# A nanobody against a PTS transporter component, edit by edit

Our starting design is a 123-residue nanobody that sets all three CDR loops against the PTS system glucoside-specific EIICBA component from Erysipelotrichales.

Target: MLKNIFKMKKIFQIYSPVNGKCVDLKDVNDQMFADKIMGEGVAFKYNGNTIYSPCKGKIVAVASTKHALGIETEDGIEILVHVGLETAEFNGNGFELLVNQNDKVTIGQPLLKIDRDFFETHHTDLITPVVVTSKGLNIEFTNKEEVTIKDVVMMINR

Starting nanobody: QLQLQESGPGLVKPSETLSLTCTVSGGSIISFFYAWSWIRQPPGKGLEWIGHIDVLGYALYNPSLENRVTISVDTSKNQFSLKLSSVTAADTAVYYCARSRLTFEPNPPYDYRGQGTLVTVSS

Computed backbone of the complex, before any changes:
């Protein structure tokens, strides 16, 4: 019976939001991310046009310019998905939200579509940080450079 | 416990700029998940949403005020501010700063609000 009492080594898993390349936050050309001011995380370079949910949770924050989403897990962990750099200046142009604020989402669920031709015309970097904005968490990062939406990229312990 | 406190001049002359600061204590302003808002209540009237800003400096404003209003954030001081230009007597109100979840909807529900500060526009 001791086996069932000690079953709760809970590791929360965060998946890749894209099929692409997982890179270090320090390589993001934005000091708020590179210096981890927004939190610990990774970033992604990719050629696809859809951002997928990295976790199960609830959409609790949506940027006024649609470039970023905040997801809160059942345990209260806050995950920011920030699509591109300086993409807020387009006031939502080039983005199509597939979810609404307060929606529940599942791992791999489409969240946002990107008009790549629009952003290419404006010379926009679409690198996408995914950061854990909650404090005091122990986070382990993947060694994989090439990832799909089925790959775990971060594991969070208490 | 998160607390918000308004500060600034209580008297502003017509045609000048109203300037207020909200100091956030008991928590950090650096969070993408929240918006930092200004609202006001003219004497004998309901609350009017002025606008809100995220930590990255992107703001949403009430369309009736957007030509005269600027909200800004200073993460190093854990503060955000309001400037309302070209004021008239109609801008006399109690001004509140507040926090909500970040949204593109105007006037969202607030979870923390300051006590408010009266600003009178008069000669």
């Amino acid at each position: 019976m001791l086996k069932n009492i000690f079953k709760m080594k809970k590791i929360f898993q965060i998946y890749s939001p894209v099929n692409g390349k997982c890179v270090d936050l320090k390589d993001v050309n934005d000091q708020m991310f590179a210096d981890k001011i927004m939190g610990e995380g990774v970033a992604f370079k990719y050629n696809g046009n859809t951002i997928y949910s990295p976790c199960k949770g609830k959409i609790v924050a949506v940027a006024s310019t649609k470039h970023a989403l905040g997801i809160e897990t059942e345990d209260g962990i806050e995950i920011l998905v920030h699509v591109g750099l300086e993409t807020a200046e387009f006031n939502g142009n080039g983005f199509e939200l597939l979810v609404n604020q307060n929606d529940k989402v599942t791992i791999g669920q489409p969240l946002l579509k990107i008009d790549r031709d629009f952003f290419e015309t404006h010379h926009t970097d679409l690198i996408t940080p995914v950061v854990v904005t909650s404090k005091g968490l122990n986070i382990e990062f993947t060694n994989k450079e090439e990832v799909t939406i089925k790959d775990v990229v971060m594991m969070i312990n208490r | 416990q998160l607390q918000l406190q308004e500060s600034g001049p209580g008297l502003v002359k017509p045609s000048e700029t109203l300037s207020l600061t909200c100091t956030v204590s008991g928590g950090s302003i650096i969070s993408f998940f929240y918006a930092w808002s200004w609202i006001r209540q003219p004497p004998g009237k309901g609350l009017e949403w002025i606008g809100h800003i995220d930590v990255l400096g992107y703001a949403l404003y009430n369309p009736s005020l957007e030509n005269r209003v600027t909200i800004s954030v200073d993460t190093s001081k854990n503060q955000f501010s309001l400037k309302l230009s070209s004021v008239t007597a109609a801008d006399t109100a109690v001004y509140y700063c507040a926090r909500s979840r970040l949204t593109f909807e105007p006037n969202p529900p607030y979870d923390y609000r300051g006590q408010g500060t009266l600003v009178t526009v008069s000669s």

Numbering is sequential along each chain, and residues are the binder's unless marked as the target's. In CDR1, F32 and F33 lie on a largely nonpolar patch of target strands and loops. CDR2 reaches target M32, M38 and A88, while CDR3 pairs its backbone with target V62. All structures and outcomes here are computed, and none comes from an experiment.

## The CDR3 edge and the CDR2 flank

Mutant 1 is L102->N/F104->Y. L102 touches target V62 and A63; F104 touches target V62, S64 and L97. Does this pair help, hurt or do nothing?

Result: It helps predicted binding greatly and becomes the current lead. N102 keeps the backbone hydrogen bonds to target V62 and Q101, while Y104 adds target K66. Tyrosine's polar tip may suit that lysine, though either edit could explain the gain.

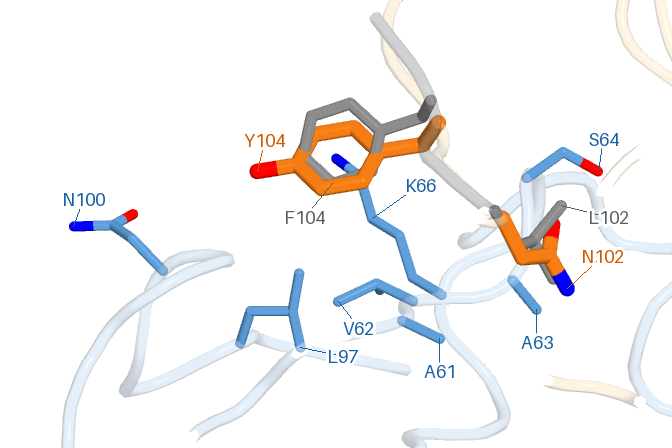
L102->N/F104->Y, with old side chains gray, new ones orange, and target residues including V62, K66 and L97 blue. These views use one predicted model apiece and draw its polar contacts as dashes; some don't hold up in repeat predictions, and the text doesn't count them.

Mutant 2 is S31->Y/Y58->L/R101->Y. S31 has no steady partner, Y58 meets target H67 and A88, and R101 touches target V60 and forms a salt bridge with target E72. Do these edits weaken the interaction?

Result: Yes, severely, by prediction. The mutant cannot be placed reliably, so contacts offer no explanation.

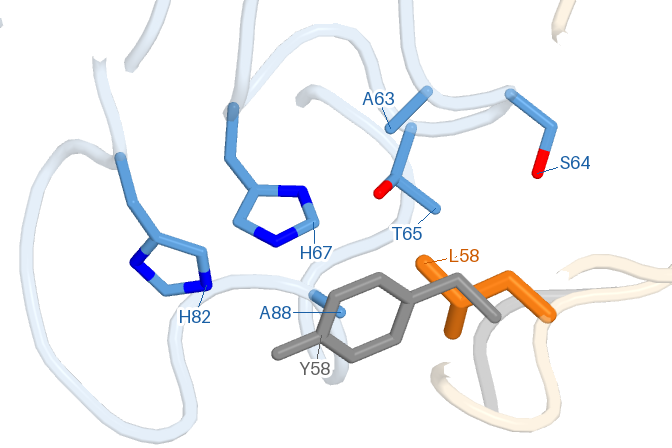
Y58->L beside target T65, H67 and A88.

Mutant 3 is L56->F/Y58->I/Y104->I. L56 rests on target M32 and M38, Y58 on target H67 and A88, and Y104 on target V62, S64, K66 and L97. Would you expect it to bind less or more avidly?

Result: More avidly in the model, and it becomes the current lead. F56 adds target F33 and H82, I58 trades target H67 for T65, and I104 loses target K66 and L97. The new ring's broader packing plausibly outweighs that loss.

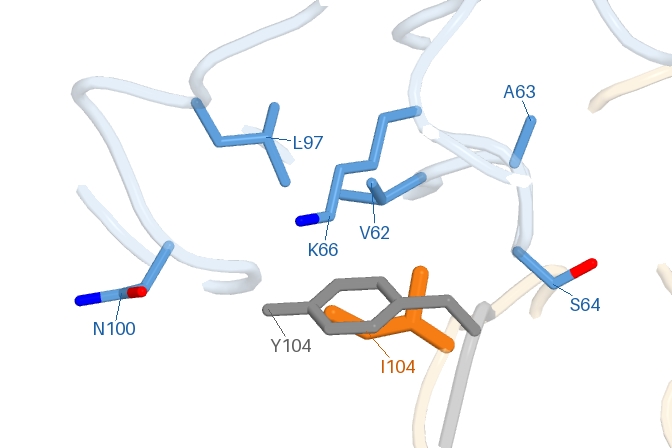
Y104->I beside target V62, S64, K66 and L97.

Mutant 4 is I58->Y/N102->F. I58 touches target T65 and A88; N102 bonds through its backbone to target V62 and Q101. Would this compromise the binder's hold?

Result: Yes, the predicted hold is far weaker. Y58 shifts to target S64, and F102 lies against target A61 and V62 without the backbone pairing. The rings may displace the binder, since F33 and V55 also lose contacts.

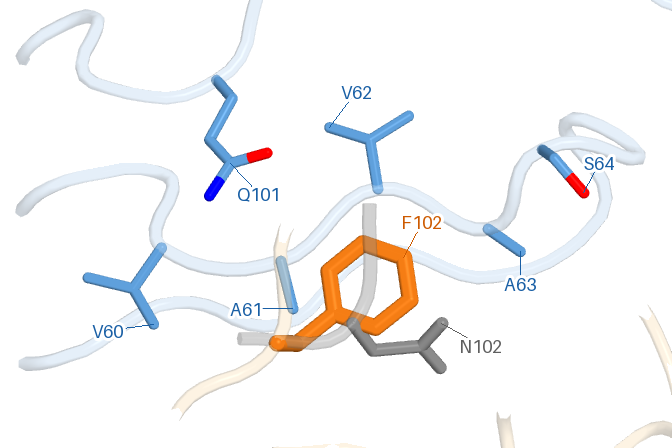
N102->F beside target A61, V62 and Q101.

Mutant 5 is V55->F/T103->G/I104->T. V55 touches target M38, T103 hydrogen-bonds to target V62 and Q101, and I104 meets target V62 and S64. Is it tighter or looser than the current lead?

Result: Neither; computed affinity is about the same, and the lead stands. F55 keeps target M38, G103 loses the hydrogen bonds, and T104 keeps only target S64. A salt bridge gained between R101 and target E78 may compensate.

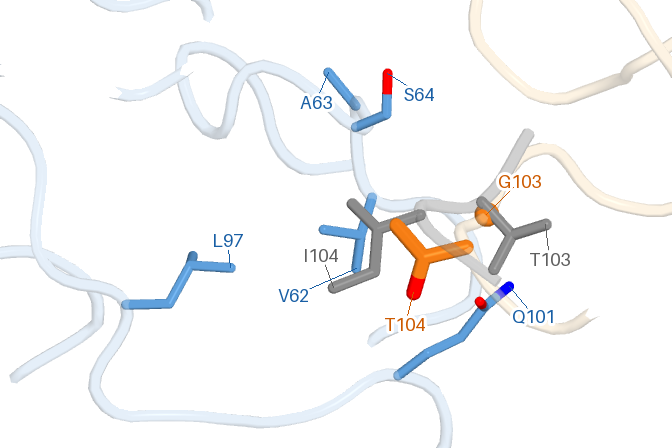
T103->G/I104->T beside target V62, S64 and Q101.

## The central patch and its neighbours

Mutant 6 is F32->V/F56->V/I104->L. F32 covers target A61, A63, A68, L69, G70 and L80. F56 meets target M32, F33, M38 and H82, and I104 target V62 and S64. Helpful, harmful or neutral?

Result: Very harmful to predicted binding. No dependable pose emerges, but valine is probably too short to replace one or both rings.

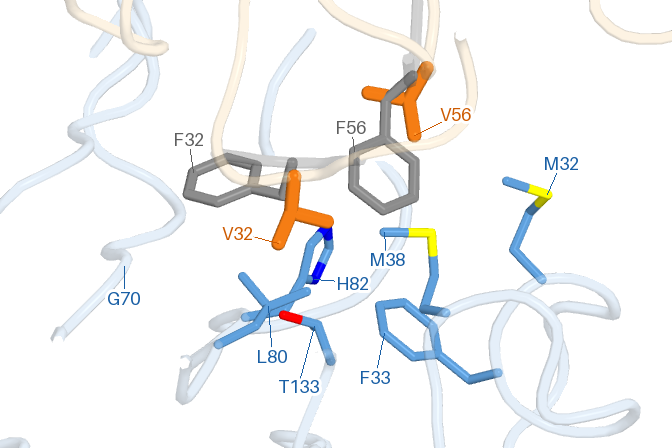
F32->V/F56->V laid onto the earlier design's pose, near target M32, M38 and L80.

Mutant 7 is V55->I/I104->Q. V55 leans on target M38, and I104 on target V62 and S64. Does the interaction weaken?

Result: Yes, it is predicted to weaken. I55 only grazes target M38, Q104 loses target V62, and F56 leaves target M32 and F33. Thinner nonpolar packing is a likely cause.

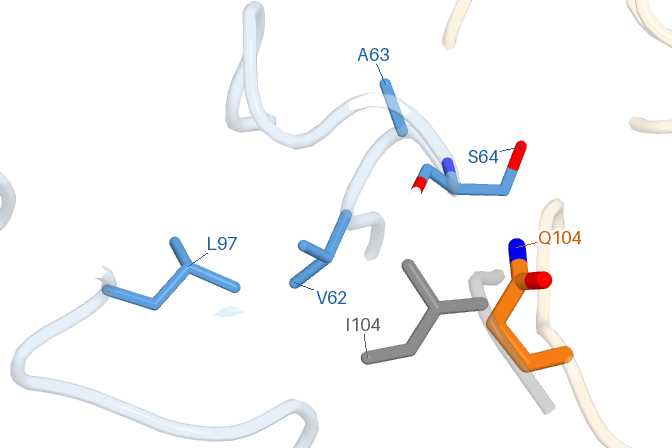
I104->Q beside target V62, S64 and L97.

Mutant 8 is F33->N/L60->M/N102->W. F33 spans target V60, A61, G70, I71, E78, I79 and T133. L60 grazes target S64, and N102 pairs with target V62. Will it bind less or more avidly?

Result: Far less avidly, by prediction, with no trustworthy pose. A small polar asparagine probably cannot cover the ring's site, although the other edits may contribute.

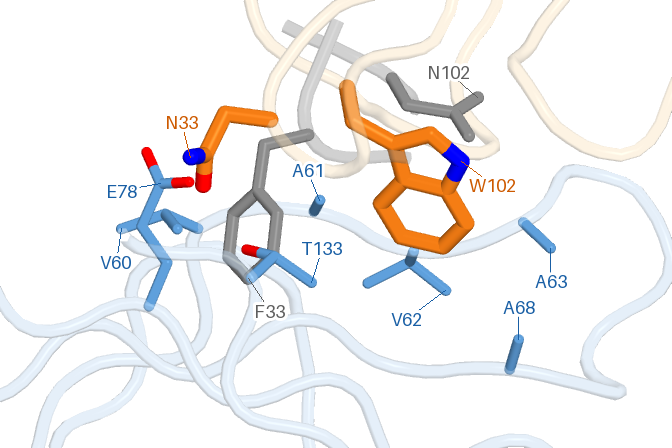
F33->N/N102->W laid onto the earlier design's pose, near target V60, V62 and E78.

Mutant 9 is F32->V/F33->Y/I58->S. Both phenylalanines fill the central patch, and I58 touches target T65 and A88. Is the hold likely to suffer?

Result: Yes, the modelled hold loosens. V32 keeps only target L80. Y33 hydrogen-bonds to target E78 but packs much less widely, and R101 loses its salt bridge. S58 bonds to target S64 and T65, yet the new polar contacts apparently cannot repay the lost packing.

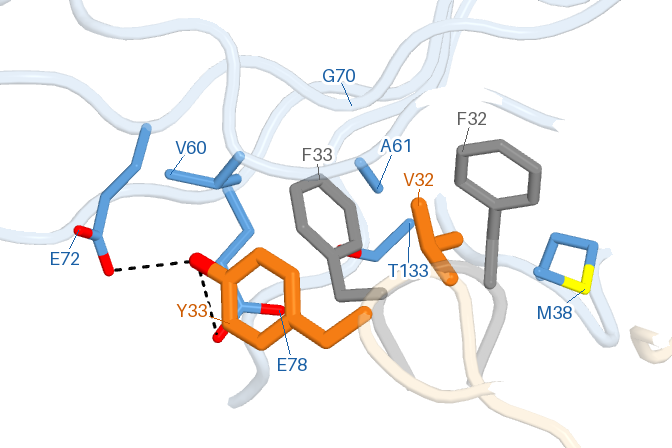
F32->V/F33->Y beside target V60, G70 and E78.

Mutant 10 is I30->Y/L60->H/I104->V. I30 touches target I37, L60 skims target S64, and I104 meets target V62 and S64. Tighter or looser?

Result: Much looser, as computed. Y30 adds target M32 and M38, H60 stays marginal, and V104 loses target V62. V55 and F56 lose methionine contacts, suggesting that Y30 competes with CDR2 for the same surface.

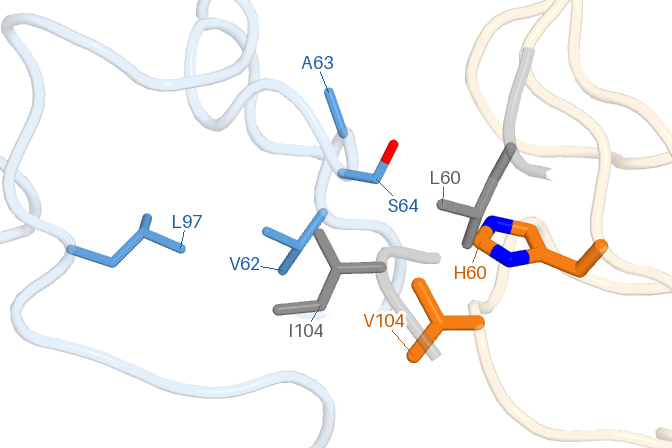
L60->H/I104->V beside target V62 and S64.

Mutant 11 is F32->Y/I58->Y/L60->T. F32 sits among the target's central alanines, I58 on target T65 and A88, and L60 near target S64. How would you rate it: help, harm or neither?

Result: It does great harm to predicted binding. Y32 shifts to hydrogen-bond with target H82, Y58 moves to target S64, and T60 has no steady partner. The nonpolar site may tolerate a hydroxyl poorly, though Y58 also featured in mutant 4.

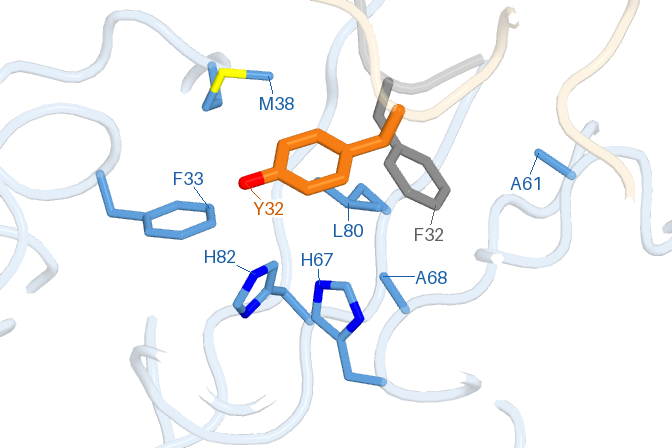
F32->Y beside target M38, A68, L80 and H82.

## Around target V62 to K66

Mutant 12 is I58->S/N102->W. I58 rests on target T65 and A88, while N102 pairs with target V62. Would these edits compromise the hold?

Result: Yes, it is expected to slacken. S58 bonds to target S64 and T65. W102 packs against target A61 and V62 and still bonds to the latter, but the backbone pairing goes. As with F102, bulk seems to disturb the neighbouring loops.

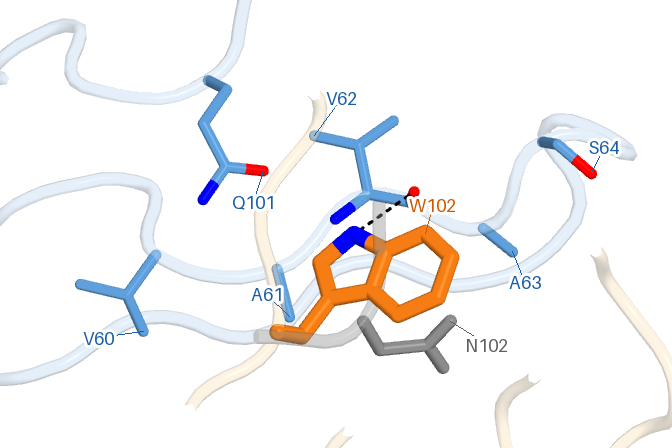
N102->W beside target A61, V62 and Q101.

Mutant 13 is S31->N/I58->T/I104->Y. S31 brushes target M38, I58 touches target T65 and A88, and I104 target V62 and S64. Is binding less or more avid?

Result: More avid, by prediction, and this becomes the current lead. N31 has no steady contact, T58 keeps target T65, and Y104 regains target K66 and L97. The ring's reach is the likeliest reason, though it is never tested alone.

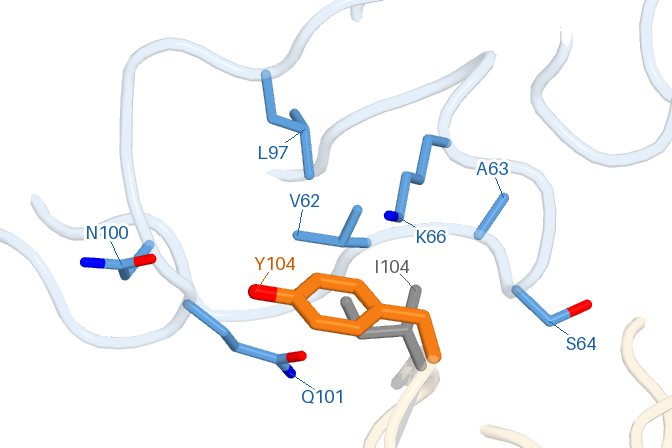
I104->Y beside target V62, K66 and L97.

Mutant 14 is T58->L/R101->W/T103->S. T58 touches target T65, R101 touches target V60, and T103 bonds to target V62 and Q101. Would the grip suffer?

Result: Yes, the computed grip weakens. W101 and S103 keep the old contacts, while L58 trades target T65 for A88. I30, V55 and F56 all lose packing, perhaps because that flank shifts.

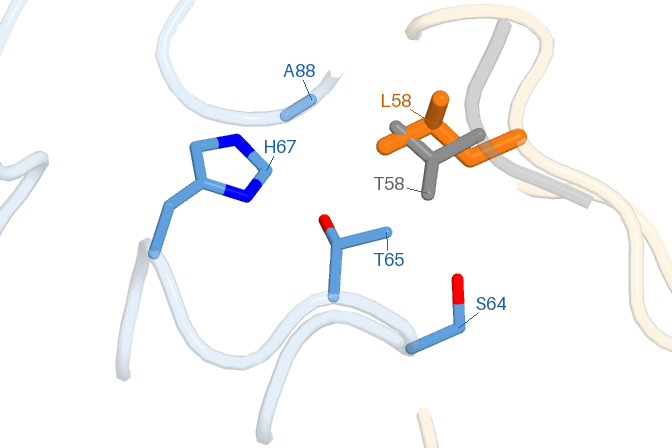
T58->L beside target T65, H67 and A88.

## The CDR1 and CDR2 rings

Mutant 15 is F32->W/D54->W/T58->S. F32 occupies the central patch, D54 grazes target A63, and T58 meets target T65. Is it tighter or looser than the current lead?

Result: Far looser in the model. W32 gains target M38 but loses target G70, and neither W54 nor S58 finds a steady partner. F33 loses target A61 and I71, possibly crowded by its larger neighbour.

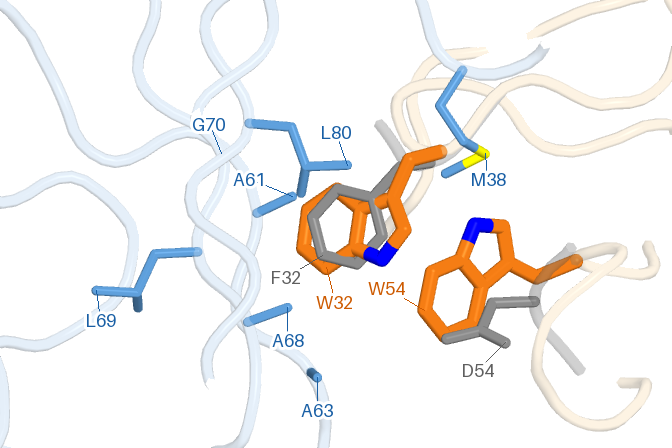
F32->W/D54->W beside target M38, A63 and L80.

Mutant 16 is F33->E/F56->M. F33 lies across the target strands from V60 to I79; F56 touches target M32, F33, M38 and H82. Does this help, hurt or change nothing?

Result: It hurts predicted binding badly. M56 loses only target H82, while E33 sheds most of the ring's packing and sits near target E72 and E78. Repulsion between like charges probably adds to the cost.

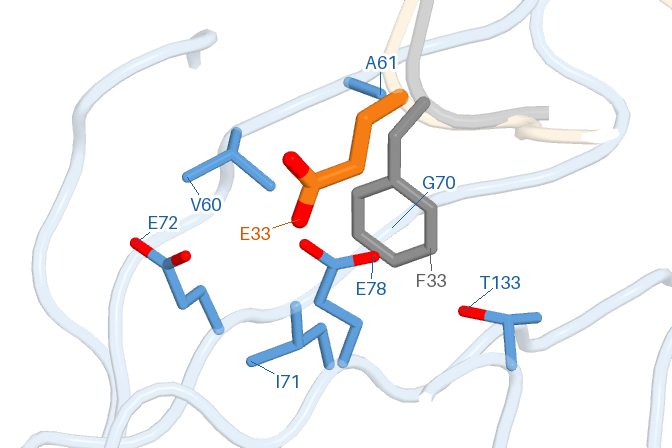
F33->E beside target V60, E72 and E78.

Mutant 17 is F56->E/T58->F/Y104->Q. F56 covers the target's methionine patch, T58 meets target T65, and Y104 reaches target K66 and L97. Does the interaction weaken?

Result: Yes, according to the prediction. E56 leaves the methionines to bond with target H67 and H82, and F58 moves to target A88. Q104 bonds to the backbone of target S64 but loses target K66 and L97. Lost packing, including some at F32, seems to outweigh the new hydrogen bonds.

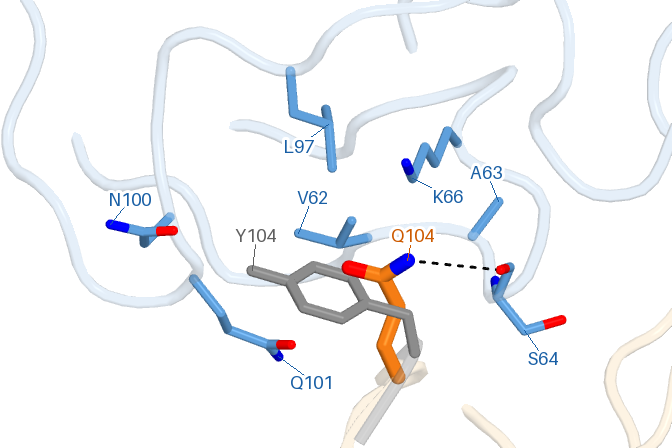
Y104->Q beside target S64, K66 and L97.

## The whole interface

The best design is mutant 13, predicted to bind far better than the start. It carries S31->N/L56->F/Y58->T/L102->N/F104->Y.

Final nanobody: QLQLQESGPGLVKPSETLSLTCTVSGGSIINFFYAWSWIRQPPGKGLEWIGHIDVFGTALYNPSLENRVTISVDTSKNQFSLKLSSVTAADTAVYYCARSRNTYEPNPPYDYRGQGTLVTVSS

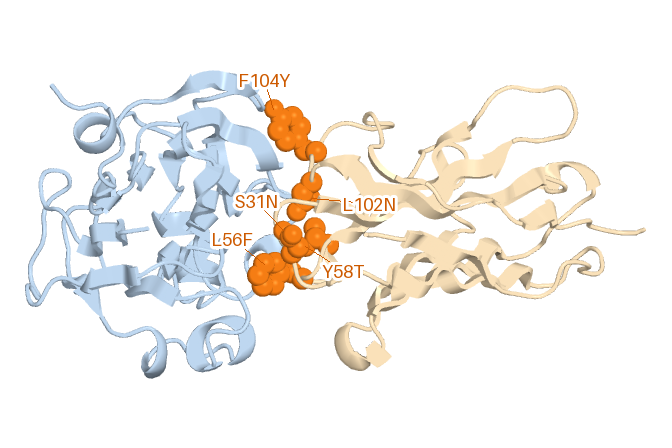
The final complex, target pale blue and binder pale orange, with side chains that differ from the start as orange spheres.

So what does this target want? Because edits come in groups, each preference is an inference. The predictions favor phenylalanines at binder positions 32 and 33 on the central patch, and another at 56 against target M32, F33, M38 and H82, supported by nonpolar I30 and V55. In CDR3, they favor a compact residue such as asparagine at 102, preserving backbone pairing with target V62, and a tyrosine at 104 that reaches target K66 and L97. At 58, they favor a modest, branched threonine or isoleucine beside target T65.

They disfavor shrinking or enlarging the CDR1 rings, placing an acid near target E72 and E78, adding aromatic bulk at 30, 58 or 102, and trading broad nonpolar packing for hydrogen bonds.